# Editing a minibinder against an iron-molybdenum cofactor biosynthesis domain protein

The target is a dinitrogenase iron-molybdenum cofactor biosynthesis domain-containing protein from Desulfurococcaceae.

Target sequence: MRVALPVAESRGVLYLIPHFGRAGKFAVVEVSDGWRVVEVFDNPGLRLEGRGRAEAIAEALSAREVSTVIVYEVGPGAFSHLKARGFRILGFKEKPKAPVKLETVLEEFEKGGLVELEQPNEEEHG

Starting binder sequence: SYVELLRVMRDQVEQHERRPDAPGAAGDVEAIFRFFFRVKREAYREGEATPEVRALLREVEPRLRRLLARVREIDRRRQ

Co-folded model of the target and the binder:
Amino acid sequence: MRVALPVAESRGVLYLIPHFGRAGKFAVVEVSDGWRVVEVFDNPGLRLEGRGRAEAIAEALSAREVSTVIVYEVGPGAFSHLKARGFRILGFKEKPKAPVKLETVLEEFEKGGLVELEQPNEEEHG
Amino acid sequence: SYVELLRVMRDQVEQHERRPDAPGAAGDVEAIFRFFFRVKREAYREGEATPEVRALLREVEPRLRRLLARVREIDRRRQ
Repeated sequence: MRVALPVAESRGVLYLIPHFGRAGKFAVVEVSDGWRVVEVFDNPGLRLEGRGRAEAIAEALSAREVSTVIVYEVGPGAFSHLKARGFRILGFKEKPKAPVKLETVLEEFEKGGLVELEQPNEEEHG
Repeated sequence: SYVELLRVMRDQVEQHERRPDAPGAAGDVEAIFRFFFRVKREAYREGEATPEVRALLREVEPRLRRLLARVREIDRRRQ
């Protein structure tokens, strides 16, 4: 199956980005008996707002055969839009304190350590 | 370790300093900012603010604050 994550790259390593809708890129990962990154693509929603942003992201993910996303956090608008399109939204039981490598997130996914989010979990920003 | 996390964040700051106009830079730098201050808080709370950790915090914090202001201004001009 395919999952997607909002990511940023540093020195060739991908990290999970907290901002779902405002991340620069998304990684698409094929998961079976192990995992591999299939594609990293620019977020098509960056210059859009609100429902248009969420719609562009969801369409791009669907076009890549993705129906599951793994997030650090997700806001109410993106949450509602993704759920309406039938996406599974996975997150952490307890949010990581610092940047997490994509591979670490996928290891947690494979272990069954992630949880399906039943509501938005974006924190207020100062 | 906190040193490794701070080195990652420093690398990310350096990358964005070279390309503050890259797509998504404002959001990415905002994320780094949130993580940086969480790491700072937790390192002191846990007694892990070693001399090396403190040196990295002193180096990165002002760069990150300037970078955040820069990427937000660029993002604002595009709207």

All structures and effects on binding described here come from computation rather than experiment.

## 1. Q12R

The starting binder is the first template, the design to edit and beat. What does Q12R, in helix 1, do?

Result: It is predicted to be harmless. Gln12 only grazes target Ser10, Tyr15 and Pro99. Arg12 rests against Ser10, but binder Asp28 loses its hydrogen bond to the backbone of target Gly24. The template stays.

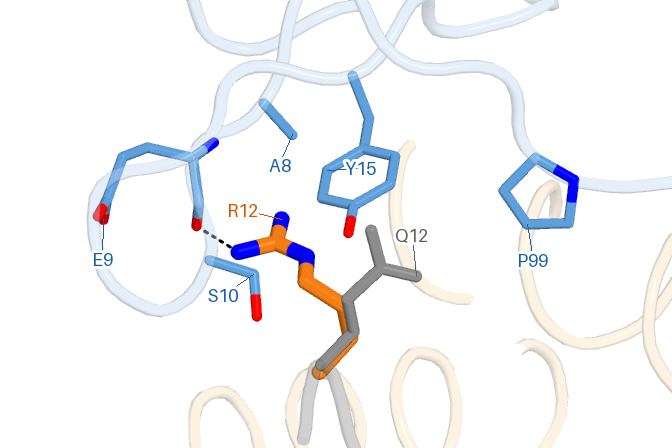
Q12R near target Ser10, Tyr15 and Pro99, with the old side chain gray, the new one orange and target residues blue. Here and below, any dashes link polar atoms that lie close in one sampled model; the text goes by what most predictions agree on, which may be fewer bonds.

## 2. R78G

Binder Arg78, in helix 3, lies near target Arg47. What follows from R78G?

Result: Predicted binding hardly changes, and the template stands. Glycine ends a close approach of positive charges and makes no lasting contact, suggesting that the repulsion costs little.

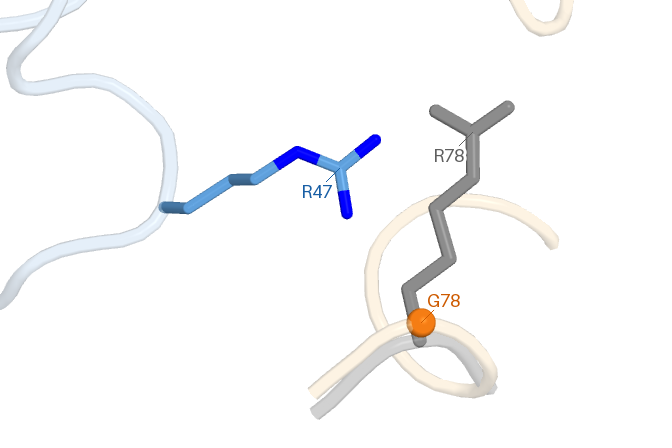
R78G beside target Arg47.

## 3. E42Q

How does E42Q, which swaps an acid for its amide in helix 2, fare?

Result: It is expected to hurt and is dropped. Glu42 lies against target Lys97, and its negative charge may help hold this particular template in place. The variant cannot be placed reliably, so its contacts are unknown.

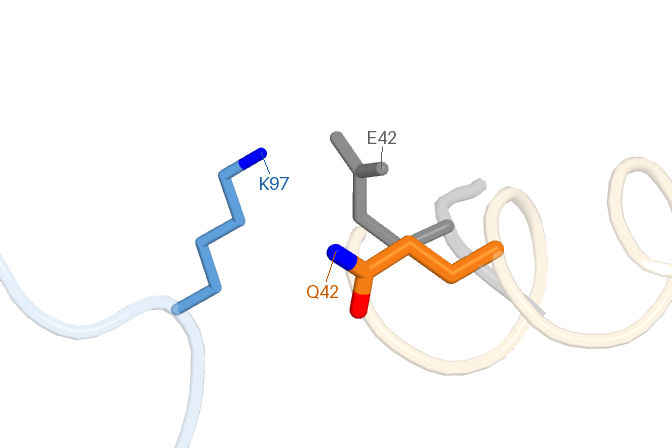
E42Q beside target Lys97.

## 4. A31I/E42A

What happens when A31I/E42A enlarges one helix 2 side chain and trims another?

Result: The pair is computed to be unfavorable and is discarded. In the template, Ala31 touches target Pro18 and Glu42 touches target Lys97. The variant's binding geometry is uncertain, and neither edit can be blamed alone.

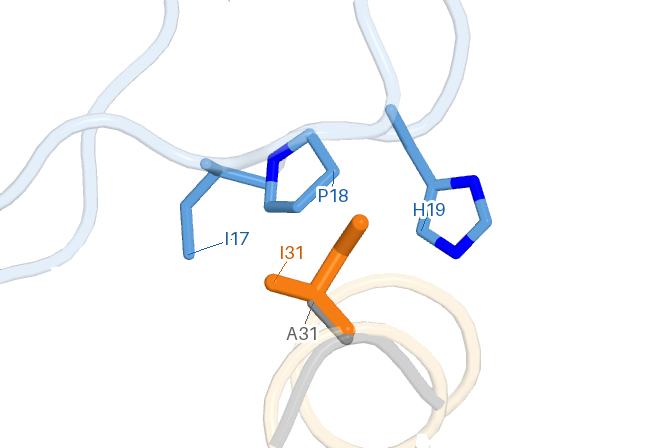
A31I laid onto the template's pose, near target Ile17, Pro18 and His19.

## 5. E30K/V39I

E30K/V39I reverses a charge and adds a carbon in helix 2. What is the net effect?

Result: The pair is computed to be neutral, so the template stays. Lys30 gives up the salt bridge from Glu30 to target Arg22, and binder Arg34 leaves target His125. Ile39 settles against target Ala98, which valine only brushes. These changes may offset each other, or each may matter little.

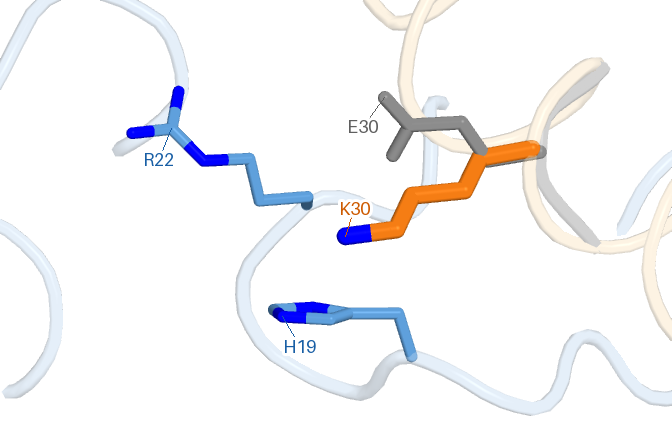
E30K near target His19 and Arg22.

## 6. E42R

What does reversing the charge at binder position 42 with E42R do?

Result: It brings a large predicted loss and is rejected. Arginine puts a positive charge where glutamate meets target Lys97. Repulsion is a plausible cause, though there is no dependable model of this complex to confirm it.

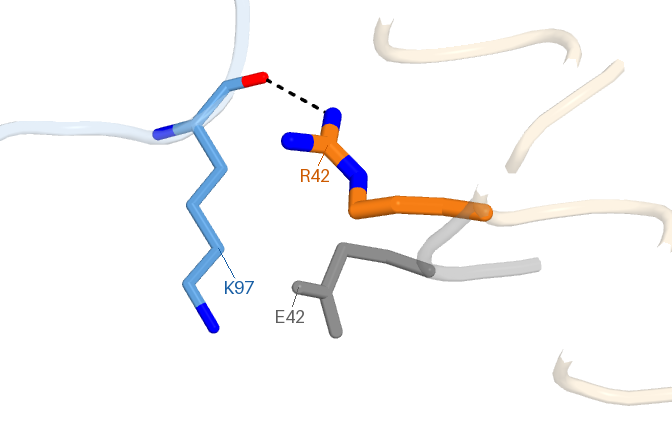
E42R beside target Lys97.

## 7. Q15K

How does helix 1 respond to the positive charge of Q15K?

Result: The edit is predicted to be harmless but is not kept. Like Gln15, Lys15 hydrogen-bonds to the backbone of target Glu9, so either donor seems to serve. Binder Gln12 also gains a bond to that backbone, without evident benefit.

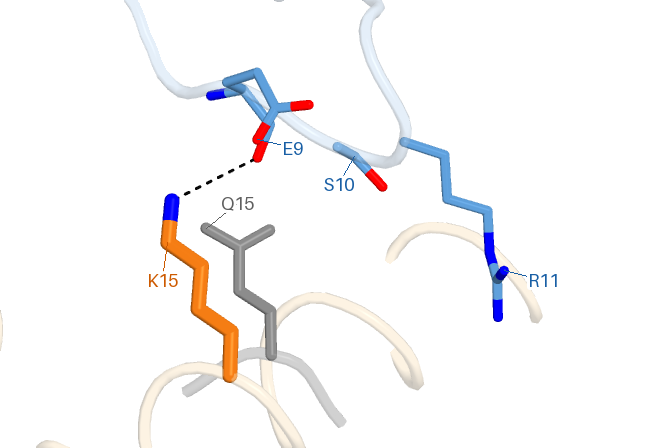
Q15K near target Glu9, Ser10 and Arg11.

## 8. R78Y

What if R78Y puts an aromatic ring at the end of helix 3?

Result: Little change in binding is expected, and the template remains. Tyrosine removes the positive charge near target Arg47 but finds no stable partner. As with glycine, the position appears peripheral.

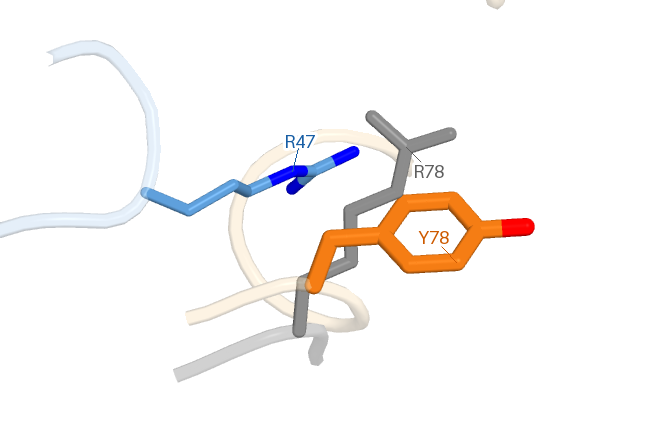
R78Y beside target Arg47.

## 9. V8H/F35M

V8H/F35M replaces hydrophobic residues in helices 1 and 2. How does it compare?

Result: It is predicted to diminish binding and is set aside. Val8 sits against target Tyr15, while Phe35 nestles among target Pro18, Tyr72, Lys97, Ala98 and Pro99. Disturbing either patch could be responsible, but the variant's placement is too uncertain to tell.

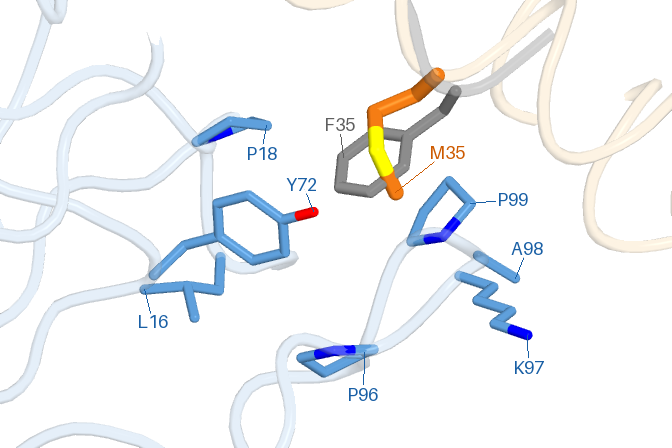
F35M among target Pro18, Tyr72, Lys97, Ala98 and Pro99.

## 10. Q15D

What does a short acid at binder position 15, Q15D, do?

Result: This is a predicted gain, and the design becomes the template. In place of glutamine's bond to the target Glu9 backbone, Asp15 hydrogen-bonds to target Ser10 and the Arg11 backbone. It also lies against Arg11 and forms a salt bridge with it. These contacts apparently outweigh new like-charge approaches, of binder Arg18 to target Arg11 and binder Arg34 to target Lys95.

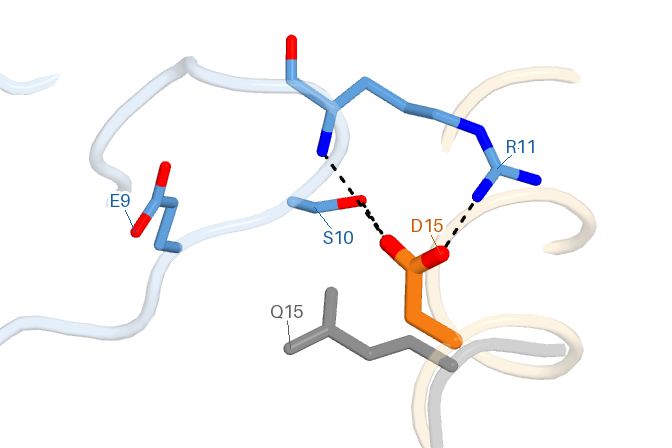
Q15D near target Glu9, Ser10 and Arg11.

## 11. G24M/F35V

What comes of G24M/F35V, adding bulk in a binder loop and removing it from helix 2?

Result: The pair is computed to be strongly unfavorable and is dropped. Met24 reaches target Asp42, Asn43 and Leu46, whereas glycine hardly meets the target. Val35 keeps only target Pro18 and Ala98 from the ring's partners. The binder shifts, losing salt bridges to target Arg22 and Glu73. Either edit could drive this.

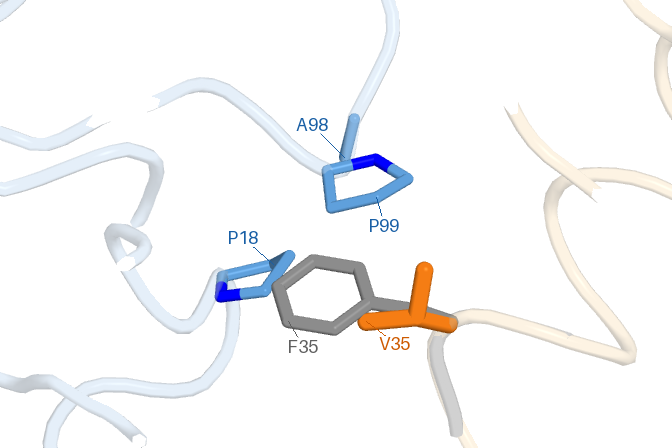
F35V near target Pro18, Ala98 and Pro99, with the old binder laid onto the new pose.

## 12. D15E/F37L

D15E/F37L lengthens the acid in helix 1 and removes a ring from helix 2. What is the effect?

Result: It is expected to hurt badly, so the template holds. Glu15 merely touches target Ser10, lacking aspartate's hydrogen bonds and its salt bridge to target Arg11. Extra length may spoil that geometry. Binder position 37 has no persistent target contact before or after, though F37L could act through the fold.

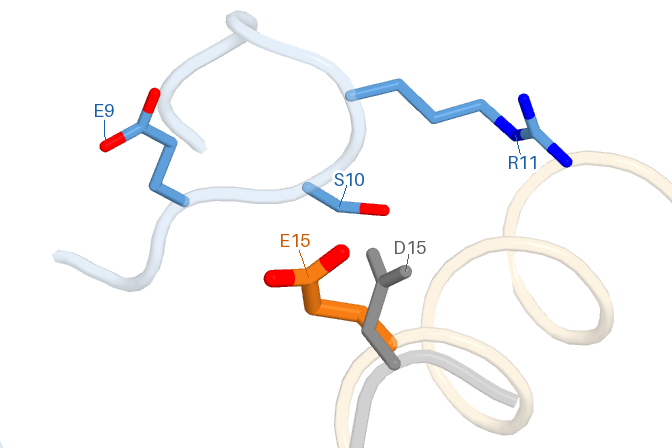
D15E near target Glu9, Ser10 and Arg11.

## 13. E42Q

How does E42Q fare on the template that carries Asp15?

Result: Here it is predicted to be harmless, and it is not adopted. Gln42 loses contact with target Lys97, and binder Arg34 loses a hydrogen bond to target His125. The contrast with design 3 suggests that anchoring by Asp15 makes Glu42 more dispensable.

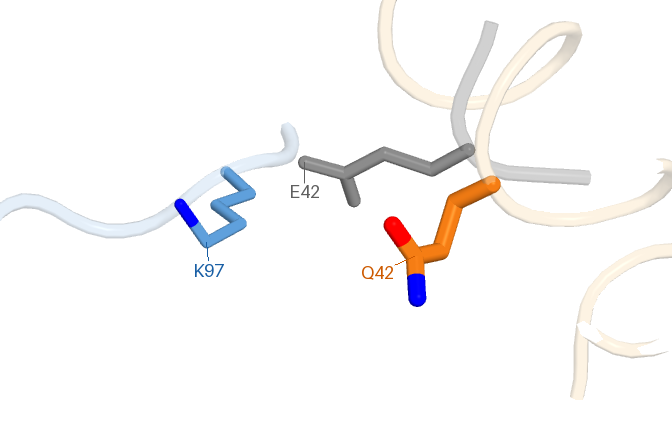
E42Q next to target Lys97.

## 14. L5V

What does shortening a hydrophobic side chain early in helix 1, L5V, do?

Result: It is predicted to boost binding and joins the template. Leu5 and Val5 both rest on target Ala98, so the contacts do not explain the gain.

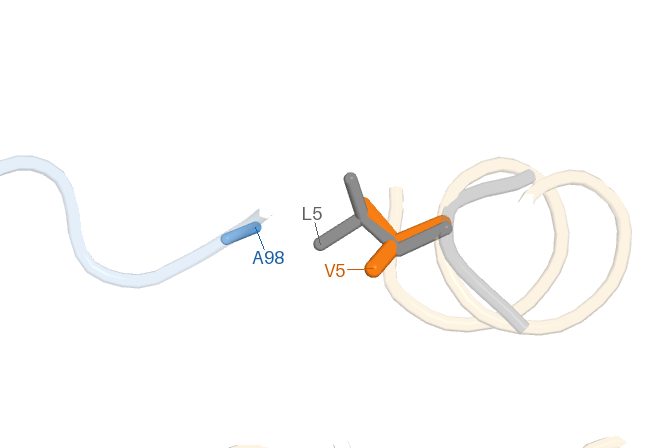
L5V beside target Ala98.

## 15. F35W

What follows when F35W enlarges the ring in helix 2?

Result: The edit is predicted to be very harmful and is rejected. Trp35 meets the same target residues as Phe35, while binder Asp15 stops nestling against target Arg11. The bulkier ring may seat the binder less well.

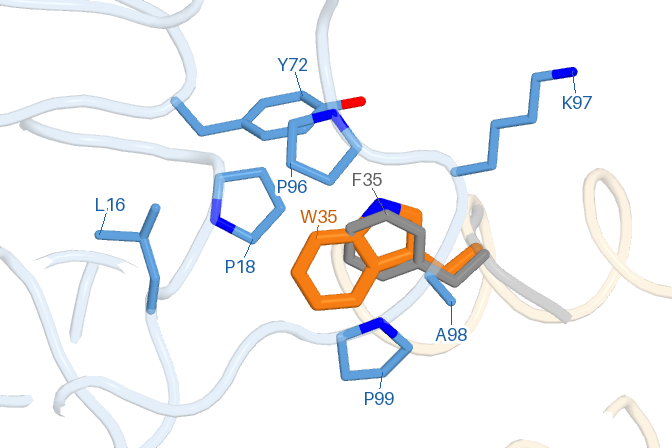
F35W among target Pro18, Tyr72, Lys97, Ala98 and Pro99.

## 16. D11Q/G27H

D11Q/G27H neutralizes a helix 1 acid and adds a ring to helix 2. How does it do?

Result: A large predicted loss leaves the template in place. Gln11 still touches target Arg11 and bonds to target Ser10, but lacks aspartate's salt bridge and backbone hydrogen bond with Arg11. His27 presses on target Arg22, which glycine only skims, and binder Glu30 loses its salt bridge there. Design 5 tolerates losing that bridge, hinting at another cause, but neither edit is isolated.

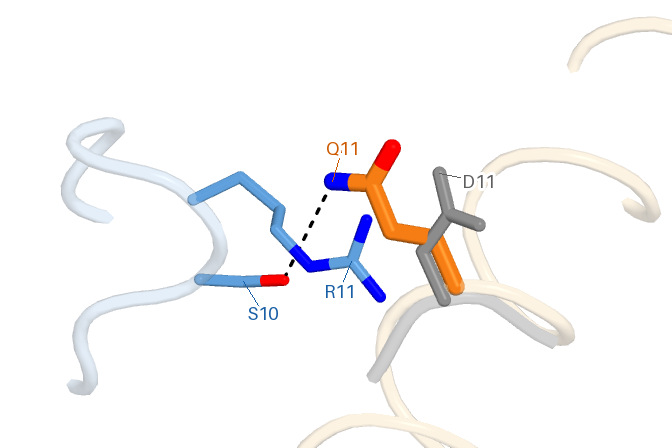
D11Q near target Ser10 and Arg11.

## 17. D28E

What happens when D28E lengthens an acid in helix 2?

Result: It is expected to help and is carried forward. In this template, Asp28 simply rests against target Ile17. Glu28 keeps that contact, adds target Ala8 and hydrogen-bonds to the backbone of target Gly24, as aspartate does in the starting binder. Its reach probably compensates for binder Asp15 losing its bond to the target Arg11 backbone.

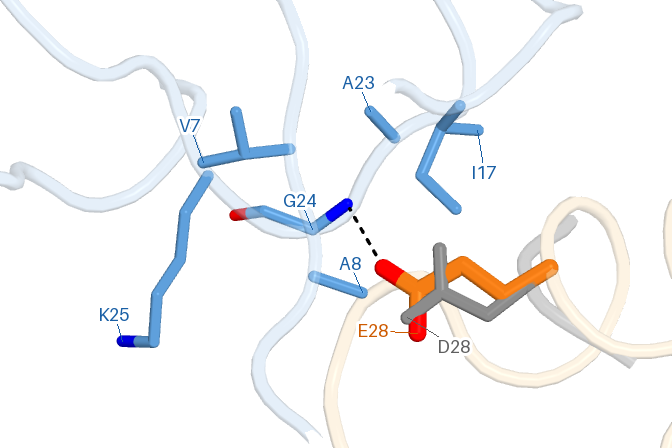
D28E near target Ala8, Ile17 and Gly24.

## 18. D15Q/F35H

D15Q/F35H restores glutamine in helix 1 and puts a polar ring in helix 2. What is the outcome?

Result: The pair is computed to be favorable and is kept. His35 touches less of the target than Phe35, retaining Pro18 and Ala98, but hydrogen-bonds to the Ala98 backbone. Gln15 trades target Ser10 and Arg11 for the Glu9 backbone. The binder shifts, bringing its Tyr2 onto target Lys97 and its Val5 onto Lys97 and Pro99, while its Asp11 and Glu14 give up contacts with target Arg11. The new seating may explain the gain, which cannot be assigned to either edit alone.

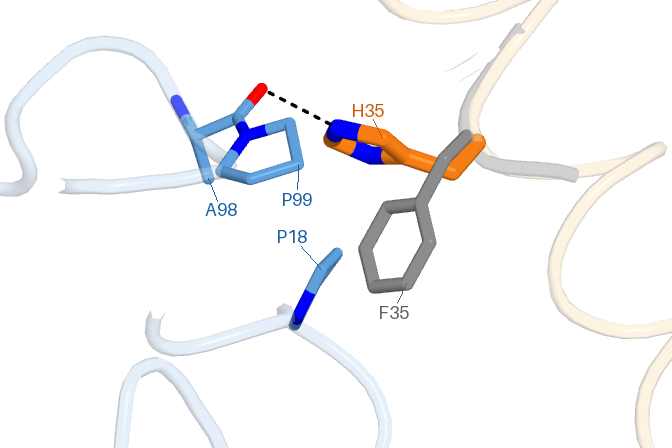
F35H near target Pro18, Ala98 and Pro99, with the old binder laid onto the new pose.

## What the predictions favor

Design 18 is the best overall, a large predicted gain over the start, with a confidently modelled interface. Its net edits are L5V/D28E/F35H.

Final binder sequence: SYVEVLRVMRDQVEQHERRPDAPGAAGEVEAIFRHFFRVKREAYREGEATPEVRALLREVEPRLRRLLARVREIDRRRQ

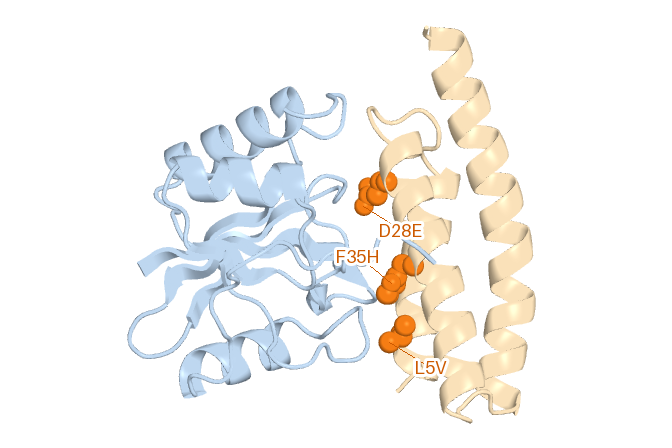
The final complex, with the target pale blue, the binder pale orange and side chains that differ from the start as orange spheres.

On helix 1, the predictions favor a hydrophobic face of Val5, Val8 and Met9 against target Tyr15 and the Lys97 to Pro99 loop, with valine preferred to leucine at position 5. Target Glu9, Ser10 and Arg11 call for polar partners. Binder Asp11 supplies a salt bridge and position 15 supplies hydrogen bonding: aspartate does best alongside Phe35, while glutamine serves alongside His35.

On helix 2, they favor side chains that reach the target's backbone: Glu28 to target Gly24 and, together with Gln15, His35 to target Ala98. Binder Arg38 adds salt bridges to target Glu73 and Glu123, although no edit tests it. Position 78 in helix 3 appears to matter little.

The clearest things to avoid are tryptophan at binder position 35 and arginine at 42, near target Lys97. Valine or methionine at 35, glutamate at 15 and glutamine at 11 are also suspect, but each comes with a second edit that may share the blame.